A tyrosine set among leucines, histidines and arginines marks this site on MalT, the ATP-dependent transcriptional activator of Enterobacterales. A 65-residue minibinder lays a helix over this patch and pairs its first strand with a strand of the target.

Target sequence, possibly a single domain: MLIPSKLSRPVRLQNTVVRERLLTKLASAGNYRLVLVNGPAGYGKTTLLAQWAEENAHLGWFSLDESDNQPERFASYLIAALQQATGGHCSKSEAMSQKHQYATLSALFAQLFIELSDWSAPLCLVIDDYHLITNAQIHEAMRFFLRHQPDNLTVILLSRTLPPTGHR

Starting binder: MKKKNRLIIFDFNPKLYEKFKEKGFKKFDDDVLILEIDFDEDDGDEDKLFDLFLDVIEESKKLLQ

Modelled complex:
């Protein structure tokens, strides 16, 4: 069972600095297969992409937390984000992920790519807080994903480097 | 088939810039480093960019210690 708020775009909480120059650069993000963003907390990366995303009809958002450092949980949220972005085009892959009916994460992602093969509109997947992933199985699955993703998909990985001040 | 470029947007930090400038990162602005690589079907560049991203994350953690 997936937590719906982790699939929702972030809400603007305060006066976060917005980088207009980065917005202009991201306006062309659909021309790329992979966009990787790293920076310190408070830089406004999440808010920046949320603003950009309001102008894109087919964008899936997945916000990581520490519990997603588990391969099956990570894949389920990723596929759910794309299921939402496509209005239900990934139903077989979503069922496979929820029922754990796959041998490897790469096999699950291969089925996802089959389902996406007839999706022709530009599609974007944002994965926020990727710095929380340390599991090598997830990294290997993402390498497979990025090598084989459909041409109309743009993957955006966001990372920030935070000192652990909020937890002591 | 048309090739698609990959874009890496990376925050400016003088120590990170010094560490990674030899990898082809360039200043886009006062506070952004960008590495742009033309996609080539034979290069496996996605693996290299992803590994570079993981390296940046780890080096950023070290600089904050």
């Amino acid at each position: 069972m997936l937590i719906p708020s982790k699939l929702s775009r972030p809400v603007r909480l305060q006066n976060t600095v917005v980088r207009e120059r980065l917005l202009t650069k991201l306006a062309s993000a659909g021309n790329y297969r992979l966009v990787l963003v790293n920076g310190p907390a408070g830089y406004g990366k999440t808010t920046l992409l949320a603003q950009w995303a309001e102008e894109n009809a087919h964008l899936g958002w997945f916000s990581l937390d520490e519990s997603d450092n588990q391969p099956e949980r990570f894949a389920s949220y990723l596929i759910a984000a794309l299921q939402q972005a496509t209005g239900g085009h990934c139903s077989k892959s979503e069922a496979m992920s929820q029922k754990h009916q796959y041998a490897t994460l790469s096999a699950l992602f291969a089925q996802l790519f089959i389902e996406l093969s007839d999706w022709s509109a530009p599609l974007c997947l944002v994965i926020d807080d990727y710095h929380l992933i340390t599991n090598a199985q997830i990294h290997e699955a993402m390498r497979f994903f990025l090598r084989h993703q459909p041409d109309n998909l743009t993957v955006i990985l966001l990372s920030r480097t935070l000192p652990p001040t909020g937890h002591r | 088939m048309k090739k698609k470029n990959r874009l890496i947007i990376f925050d400016f930090n003088p120590k990170l810039y010094e560490k990674f400038k030899e990898k082809g990162f360039k200043k886009f602005d006062d506070d952004v480093l960008i590495l742009e690589i033309d996609f080539d079907e034979d290069d496996g560049d996605e693996d290299k960019l992803f590994d570079l991203f993981l390296d940046v994350i780890e080096e950023s953690k070290k600089l904050l210690q």

All structures and effects on binding described here come from computation, and none has been measured. Each mutant is built on and compared with the baseline, the best design so far.

## Mutant 1

What do D11F, E46W and S60H do to the starting design?

Result: Predicted stability is about unchanged, so the baseline stays. Trp46 trades a salt bridge with MalT's Arg33 for packing against Arg33 and Arg147. Phe11 loses a backbone hydrogen bond to target Asn38, while His60 adds a hydrogen bond to target Thr161. Gains and losses may cancel.

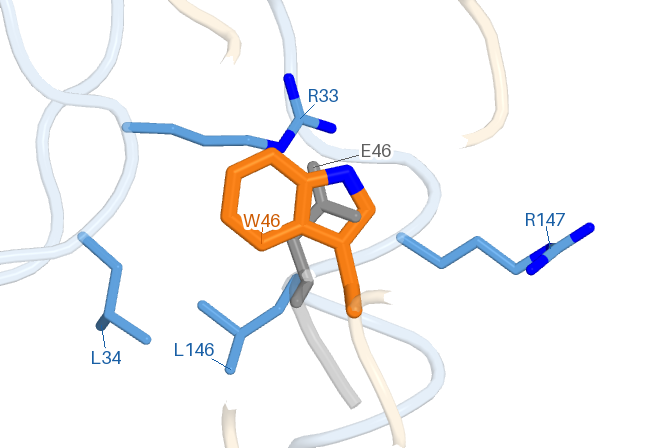
E46W beside target Arg33, Leu146 and Arg147, with the old side chain gray, the new one orange and target residues blue. Here and below, any dashes link polar atoms that lie close in one sampled model; the discussion ignores those that don't recur across predictions.

## Mutant 2

How does the binder fare with F10P, L49V and L64F?

Result: The modelled interaction holds level, and the edits are not kept. Pro10 extends its contacts from target Asn38 to Val37, Gly39 and Tyr43. Val49 settles against target Leu36 and Phe64 reaches target Pro163, with no net benefit.

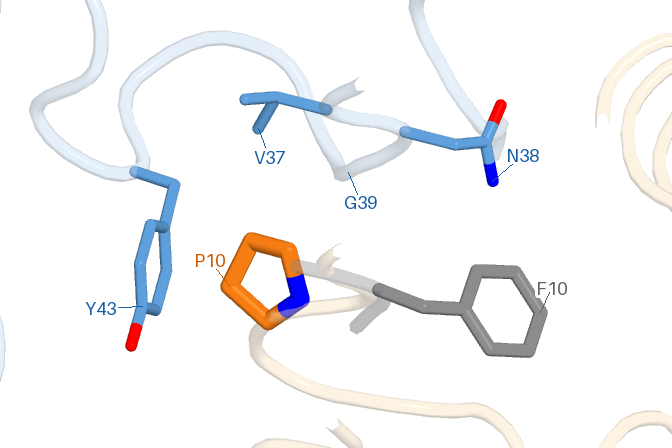
F10P near target Val37, Asn38 and Tyr43, with the old binder overlaid on the new pose.

## Mutant 3

What follows from E36K, F50V and D51E?

Result: These edits are predicted to destabilize the complex greatly. Phe50, on the binder's second helix, fills a pocket of MalT's Tyr130, His139, Met142, Arg143, Leu146 and Leu157. Valine only grazes it, probably leaving a cavity, and Glu51 loses the salt bridge to target Arg143.

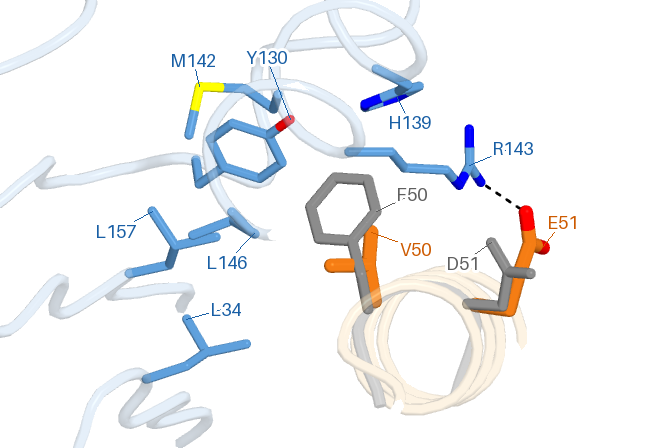
F50V and D51E with target Tyr130, His139, Arg143 and Leu146.

## Mutant 4

Where do L7I, V32I and I34E leave the design?

Result: The computed effect is neutral, and the baseline stands. On the third strand, Ile32 meets target Leu22 and Glu34 pairs with the charge of target Lys25. Ile7, however, lacks Leu7's backbone bonds to MalT's Leu34 and Leu36, perhaps offsetting those gains.

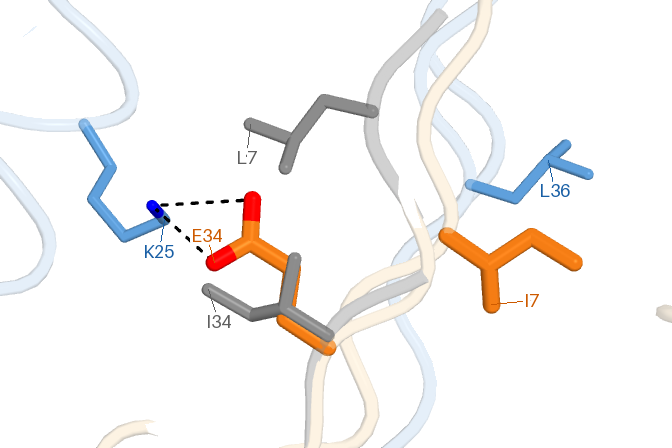
L7I and I34E near target Lys25 and Leu36, with the old binder overlaid on the new pose.

## Mutant 5

What is the effect of M1N, D29Q and S60Y?

Result: The modelled interaction gets weaker. Neutral Gln29 still touches target Arg21 but cannot form aspartate's salt bridge, and bulky Tyr60 gives up serine's hydrogen bond to target Asn38. Either loss could matter, while Asn1 hardly reaches MalT.

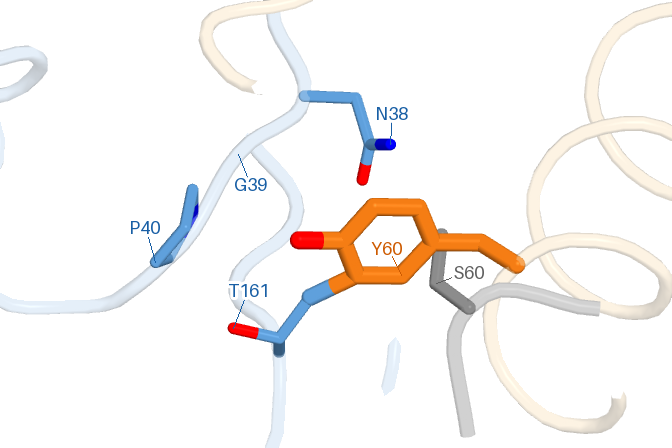
S60Y beside target Asn38, Pro40 and Thr161.

## Mutant 6

How does the complex respond to R6K, D31N and L64V?

Result: No real change is predicted, so the baseline remains. Asn31 keeps a hydrogen bond to target Tyr43 but loses the salt bridge to Arg19. Lys6 draws back from target Leu34, while Val64 adds contact with MalT's Pro163 and Pro164.

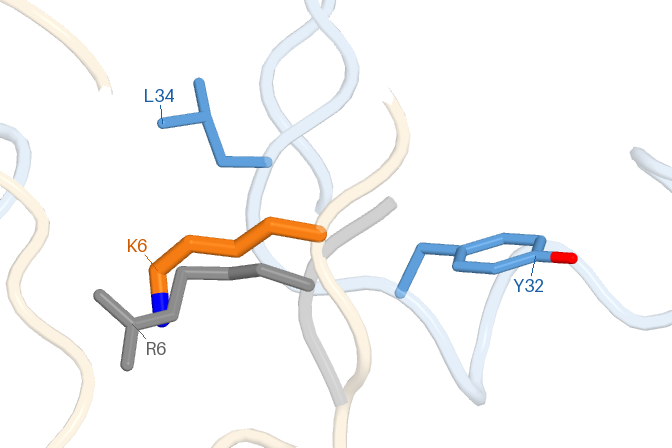
R6K beside target Tyr32 and Leu34.

## Mutant 7

What happens with I8L, E41P and L64A?

Result: The set is predicted to stabilize the complex greatly and becomes the baseline. Ile8 rested on target Leu36, whereas Leu8 lies against Leu26 of MalT and forms backbone bonds with its Leu36 and Asn38. Binder Ile9 previously bonded to that pair, suggesting that the strand has shifted register.

Ala64 gains a backbone bond to target Thr165, and binder Lys61 bonds to the backbone of target His131. Pro41 makes no lasting contact. No single edit can be credited.

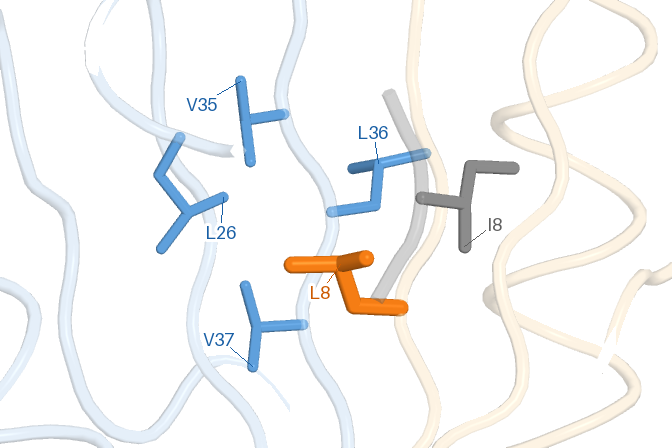
I8L near target Leu26, Leu36 and Val37, with the old binder overlaid on the new pose.

## Mutant 8

What do L8N, F39L and L54M do to this baseline?

Result: They are computed to be highly unfavorable. Asn8 loses the packing against target Leu26 and the backbone bond to Asn38, plausibly because a polar amide suits this greasy spot poorly. Leu39 lets go of target Arg33, while Met54 keeps leucine's partners.

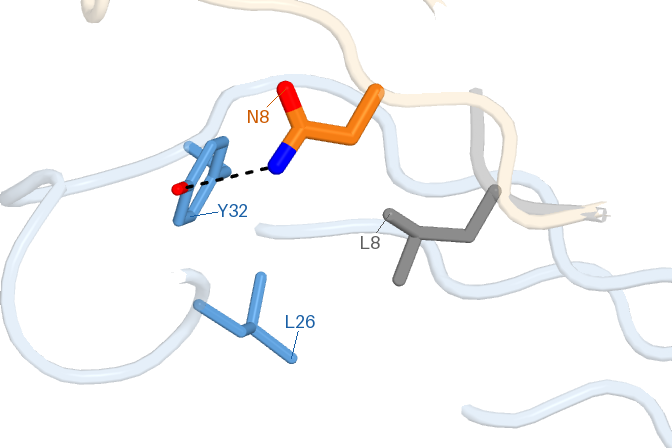
L8N near target Leu26 and Tyr32, with the old binder overlaid on the new pose.

## Mutant 9

How do D11M, V32D and F50W play out?

Result: The modelled interaction gets much weaker. Trp50 still occupies the pocket but exchanges target Leu146 for Leu34, and the pose shifts, hinting that the ring is too large. Met11 leaves target Pro40 and Tyr43. A new salt bridge from Asp32 to target Arg19 does not compensate.

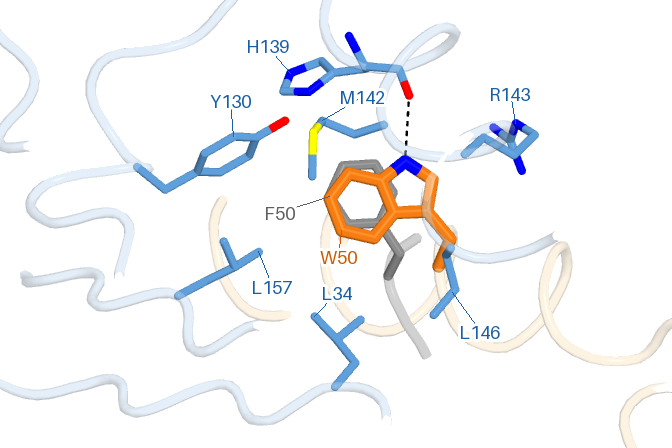
F50W among target Leu34, Tyr130, His139 and Leu146.

## Mutant 10

What comes of F39L, D51E and I57L?

Result: The combination is computed to be unfavorable. Glu51 and Leu57 keep their predecessors' partners, but Leu39 loses target Arg33, and binder Lys4 loses a backbone bond to target Asn31. Mutant 1 tolerates losing the same Arg33 contact, so the cause is unclear.

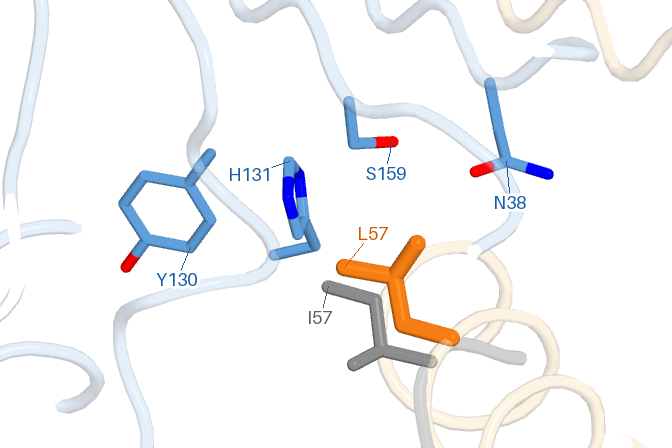
I57L beside target Tyr130, His131 and Ser159.

## Mutant 11

How does a mutant with K4R, D31I and F50Y compare?

Result: The edits are predicted to destabilize the complex. Tyr50 retains the pocket contacts and adds hydrogen bonds to target Tyr130 and His139, though these may not repay the cost of burying a hydroxyl. Ile31 also forfeits the salt bridge to target Arg19, and Arg4 the backbone bond to target Asn31.

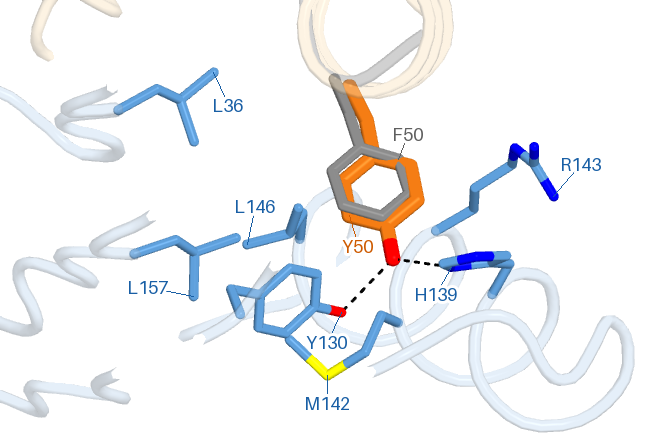
F50Y among target Tyr130, His139, Arg143 and Leu157.

## Mutant 12

What changes with D47E, D51E and I57V?

Result: The modelled interaction weakens. Both longer acids preserve their salt bridges, to MalT's Arg147 and Arg143. The smaller Val57 holds target His131 but no longer reaches Ser159, so looser helix packing may contribute.

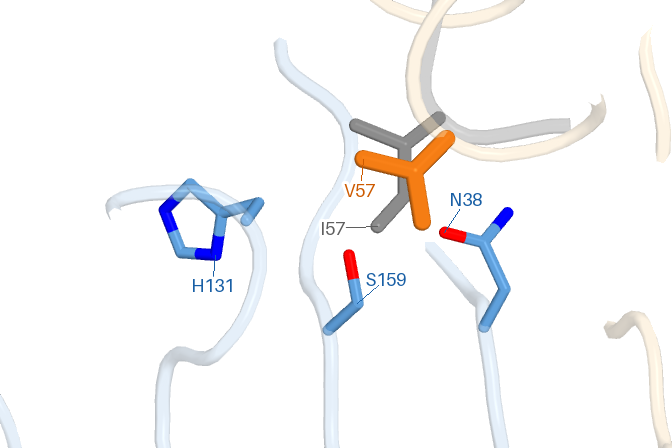
I57V beside target Asn38, His131 and Ser159.

## Mutant 13

What is the outcome of K4R, D11E and D29T?

Result: A large destabilization is predicted. Thr29 cannot replace Asp29's salt bridges to target Arg19 and Arg21, and binder Asp31 loses its bridge too, probably leaving this basic patch poorly matched. Glu11 leaves target Pro40 and Tyr43, and Arg4 again lacks the bond to target Asn31.

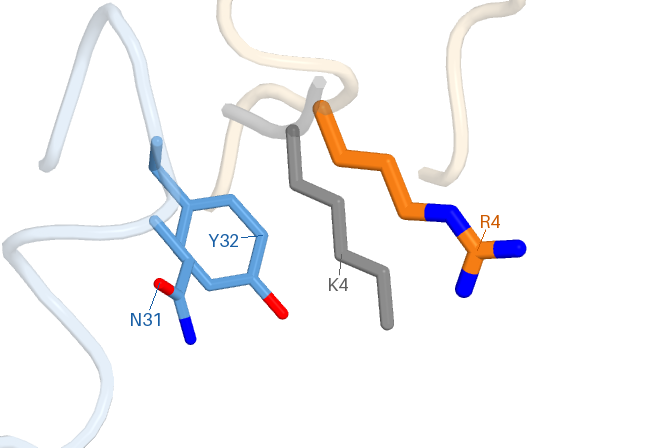
K4R beside target Asn31 and Tyr32.

## Mutant 14

How does the design fare with K3R, V56L and L63K?

Result: The modelled interaction gets stronger, and this mutant becomes the baseline. Lys3 only brushed target Asn31. Arg3 hydrogen-bonds to MalT's Thr154 and to the backbone of its Gly30, Tyr32, Asp151 and Leu153, despite the like charge of nearby Arg33.

Leu56 stays against target Asn38, and Lys63 has no steady partner. Arginine's many hydrogen-bond donors offer a plausible explanation, but that edit is not tested alone.

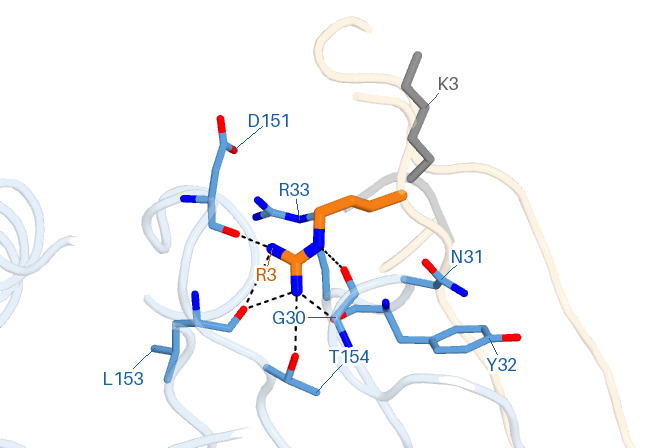
K3R among target Gly30, Tyr32, Asp151, Leu153 and Thr154.

## Mutant 15

What follows from F12I, K15E and E46M?

Result: This set is computed to be strongly unfavorable. Met46 adds packing against target Leu34 but loses the salt bridge to Arg147. Binder positions 12 and 15 have no steady contact before or after, and mutant 1 tolerates an uncharged residue 46, so the contacts explain the drop only partly.

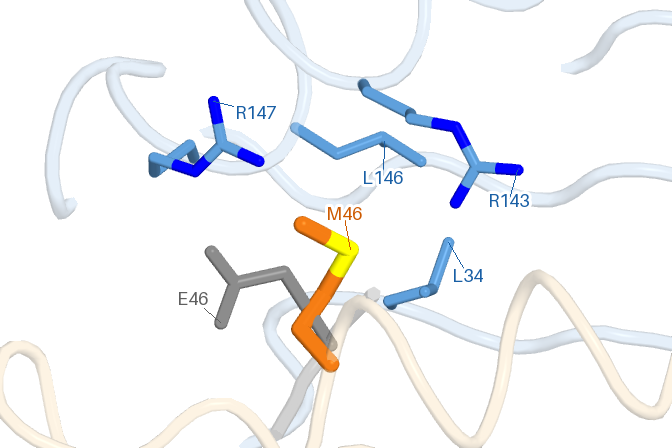
E46M beside target Leu34, Leu146 and Arg147.

## Mutant 16

Where do F10I, I34R and S60A leave the complex?

Result: They are predicted to destabilize it severely. The mutant cannot be placed reliably, so its contacts are unknown. In the baseline, Phe10 lies against MalT's Val37, Lys45 and Leu48, Ser60 bonds to the backbone of target Leu162, and Ile34 has no steady partner.

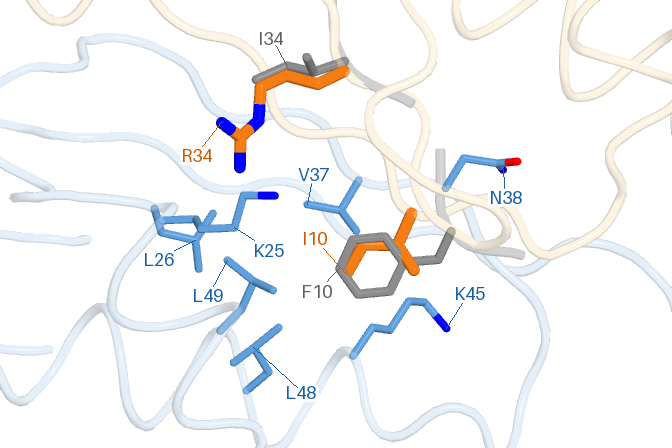
F10I and I34R near target Lys25, Val37, Lys45 and Leu48, with the mutant overlaid on the baseline's pose.

## Mutant 17

What happens when F10I joins K15E and F28I?

Result: The modelled interaction is far weaker. Ile10 keeps target Val37 but loses Lys45 and Leu48, and Ile28 gives up Phe28's packing against MalT's Leu22, Lys25 and Leu26. Isoleucine probably lacks the reach of either ring. Glu15 stays off the interface.

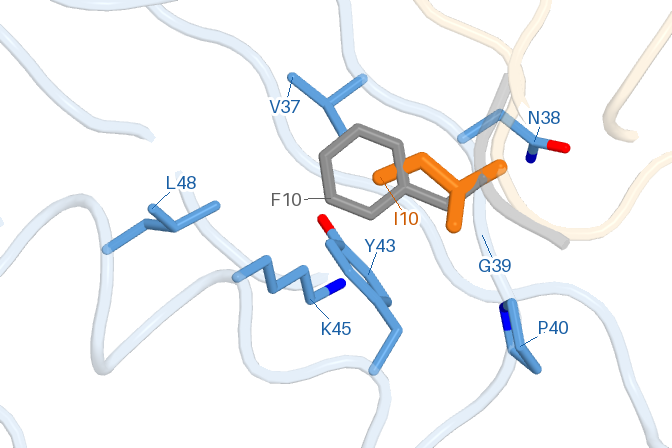
F10I beside target Val37, Asn38, Lys45 and Leu48.

## Mutant 18

What do L7I, F10I and N13Y do together?

Result: The computed effect is very unfavorable. The pose shifts, with Ile7 moving from target Leu36 to Leu34 and Ile10 leaving target Lys45 and Leu48 for Leu26. Tyr13 gains target Pro40, but binder Arg3 loses part of its network, suggesting a less suitable strand alignment.

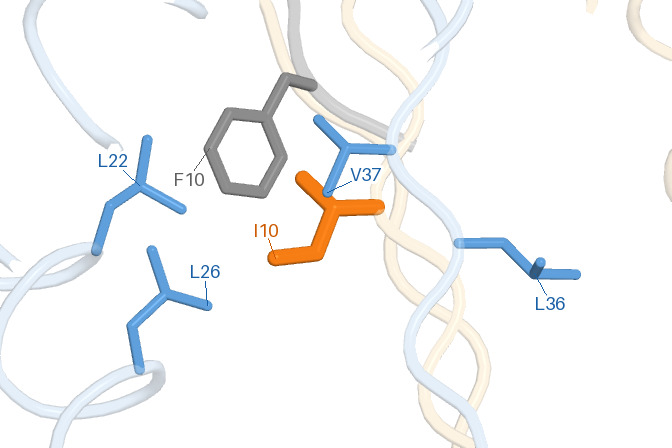
F10I near target Leu26, Leu36 and Val37, with the old binder overlaid on the new pose.

## The overall best

Mutant 14 is the best design, carrying I8L, E41P and L64A along with K3R, V56L and L63K. Its interface is modelled with confidence, and its predicted interaction is much stronger than the starting design's.

Final binder: MKRKNRLLIFDFNPKLYEKFKEKGFKKFDDDVLILEIDFDPDDGDEDKLFDLFLDLIEESKKKAQ

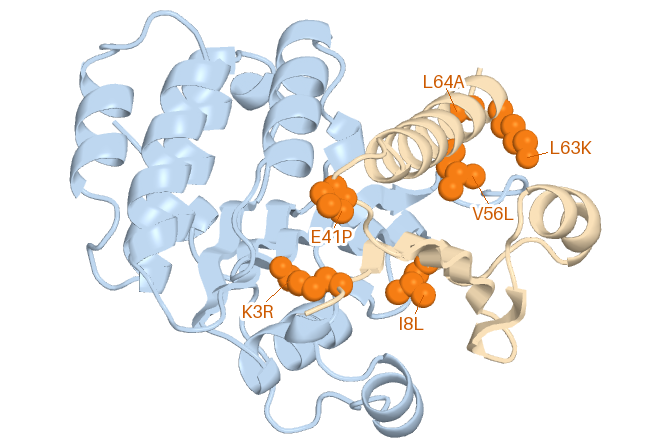
The final complex, with the target pale blue, the binder pale orange and side chains that differ from the start as orange spheres.

## What MalT wants from a binder

The predictions favor a first strand paired with MalT's Leu34 to Asn38, with arginine at binder position 3 to bond to the target backbone, leucine at 8 and phenylalanine at 10. Along the binder helix, they favor Phe50 in the pocket beside target Tyr130, supported by hydrophobic Phe53 and Ile57, with acids at 46, 47 and 51 facing target Arg143 and Arg147. Binder Phe28 covers target Leu22 and Leu26, while Asp29 and Asp31 meet the basic patch around target Arg19.

Because edits come in groups, each warning is an inference. The predictions disfavor mutants with valine, tryptophan or tyrosine at binder position 50, asparagine at 8, isoleucine at 10 or 28, glutamate at 51, leucine or valine at 57, or a neutral side chain at 29.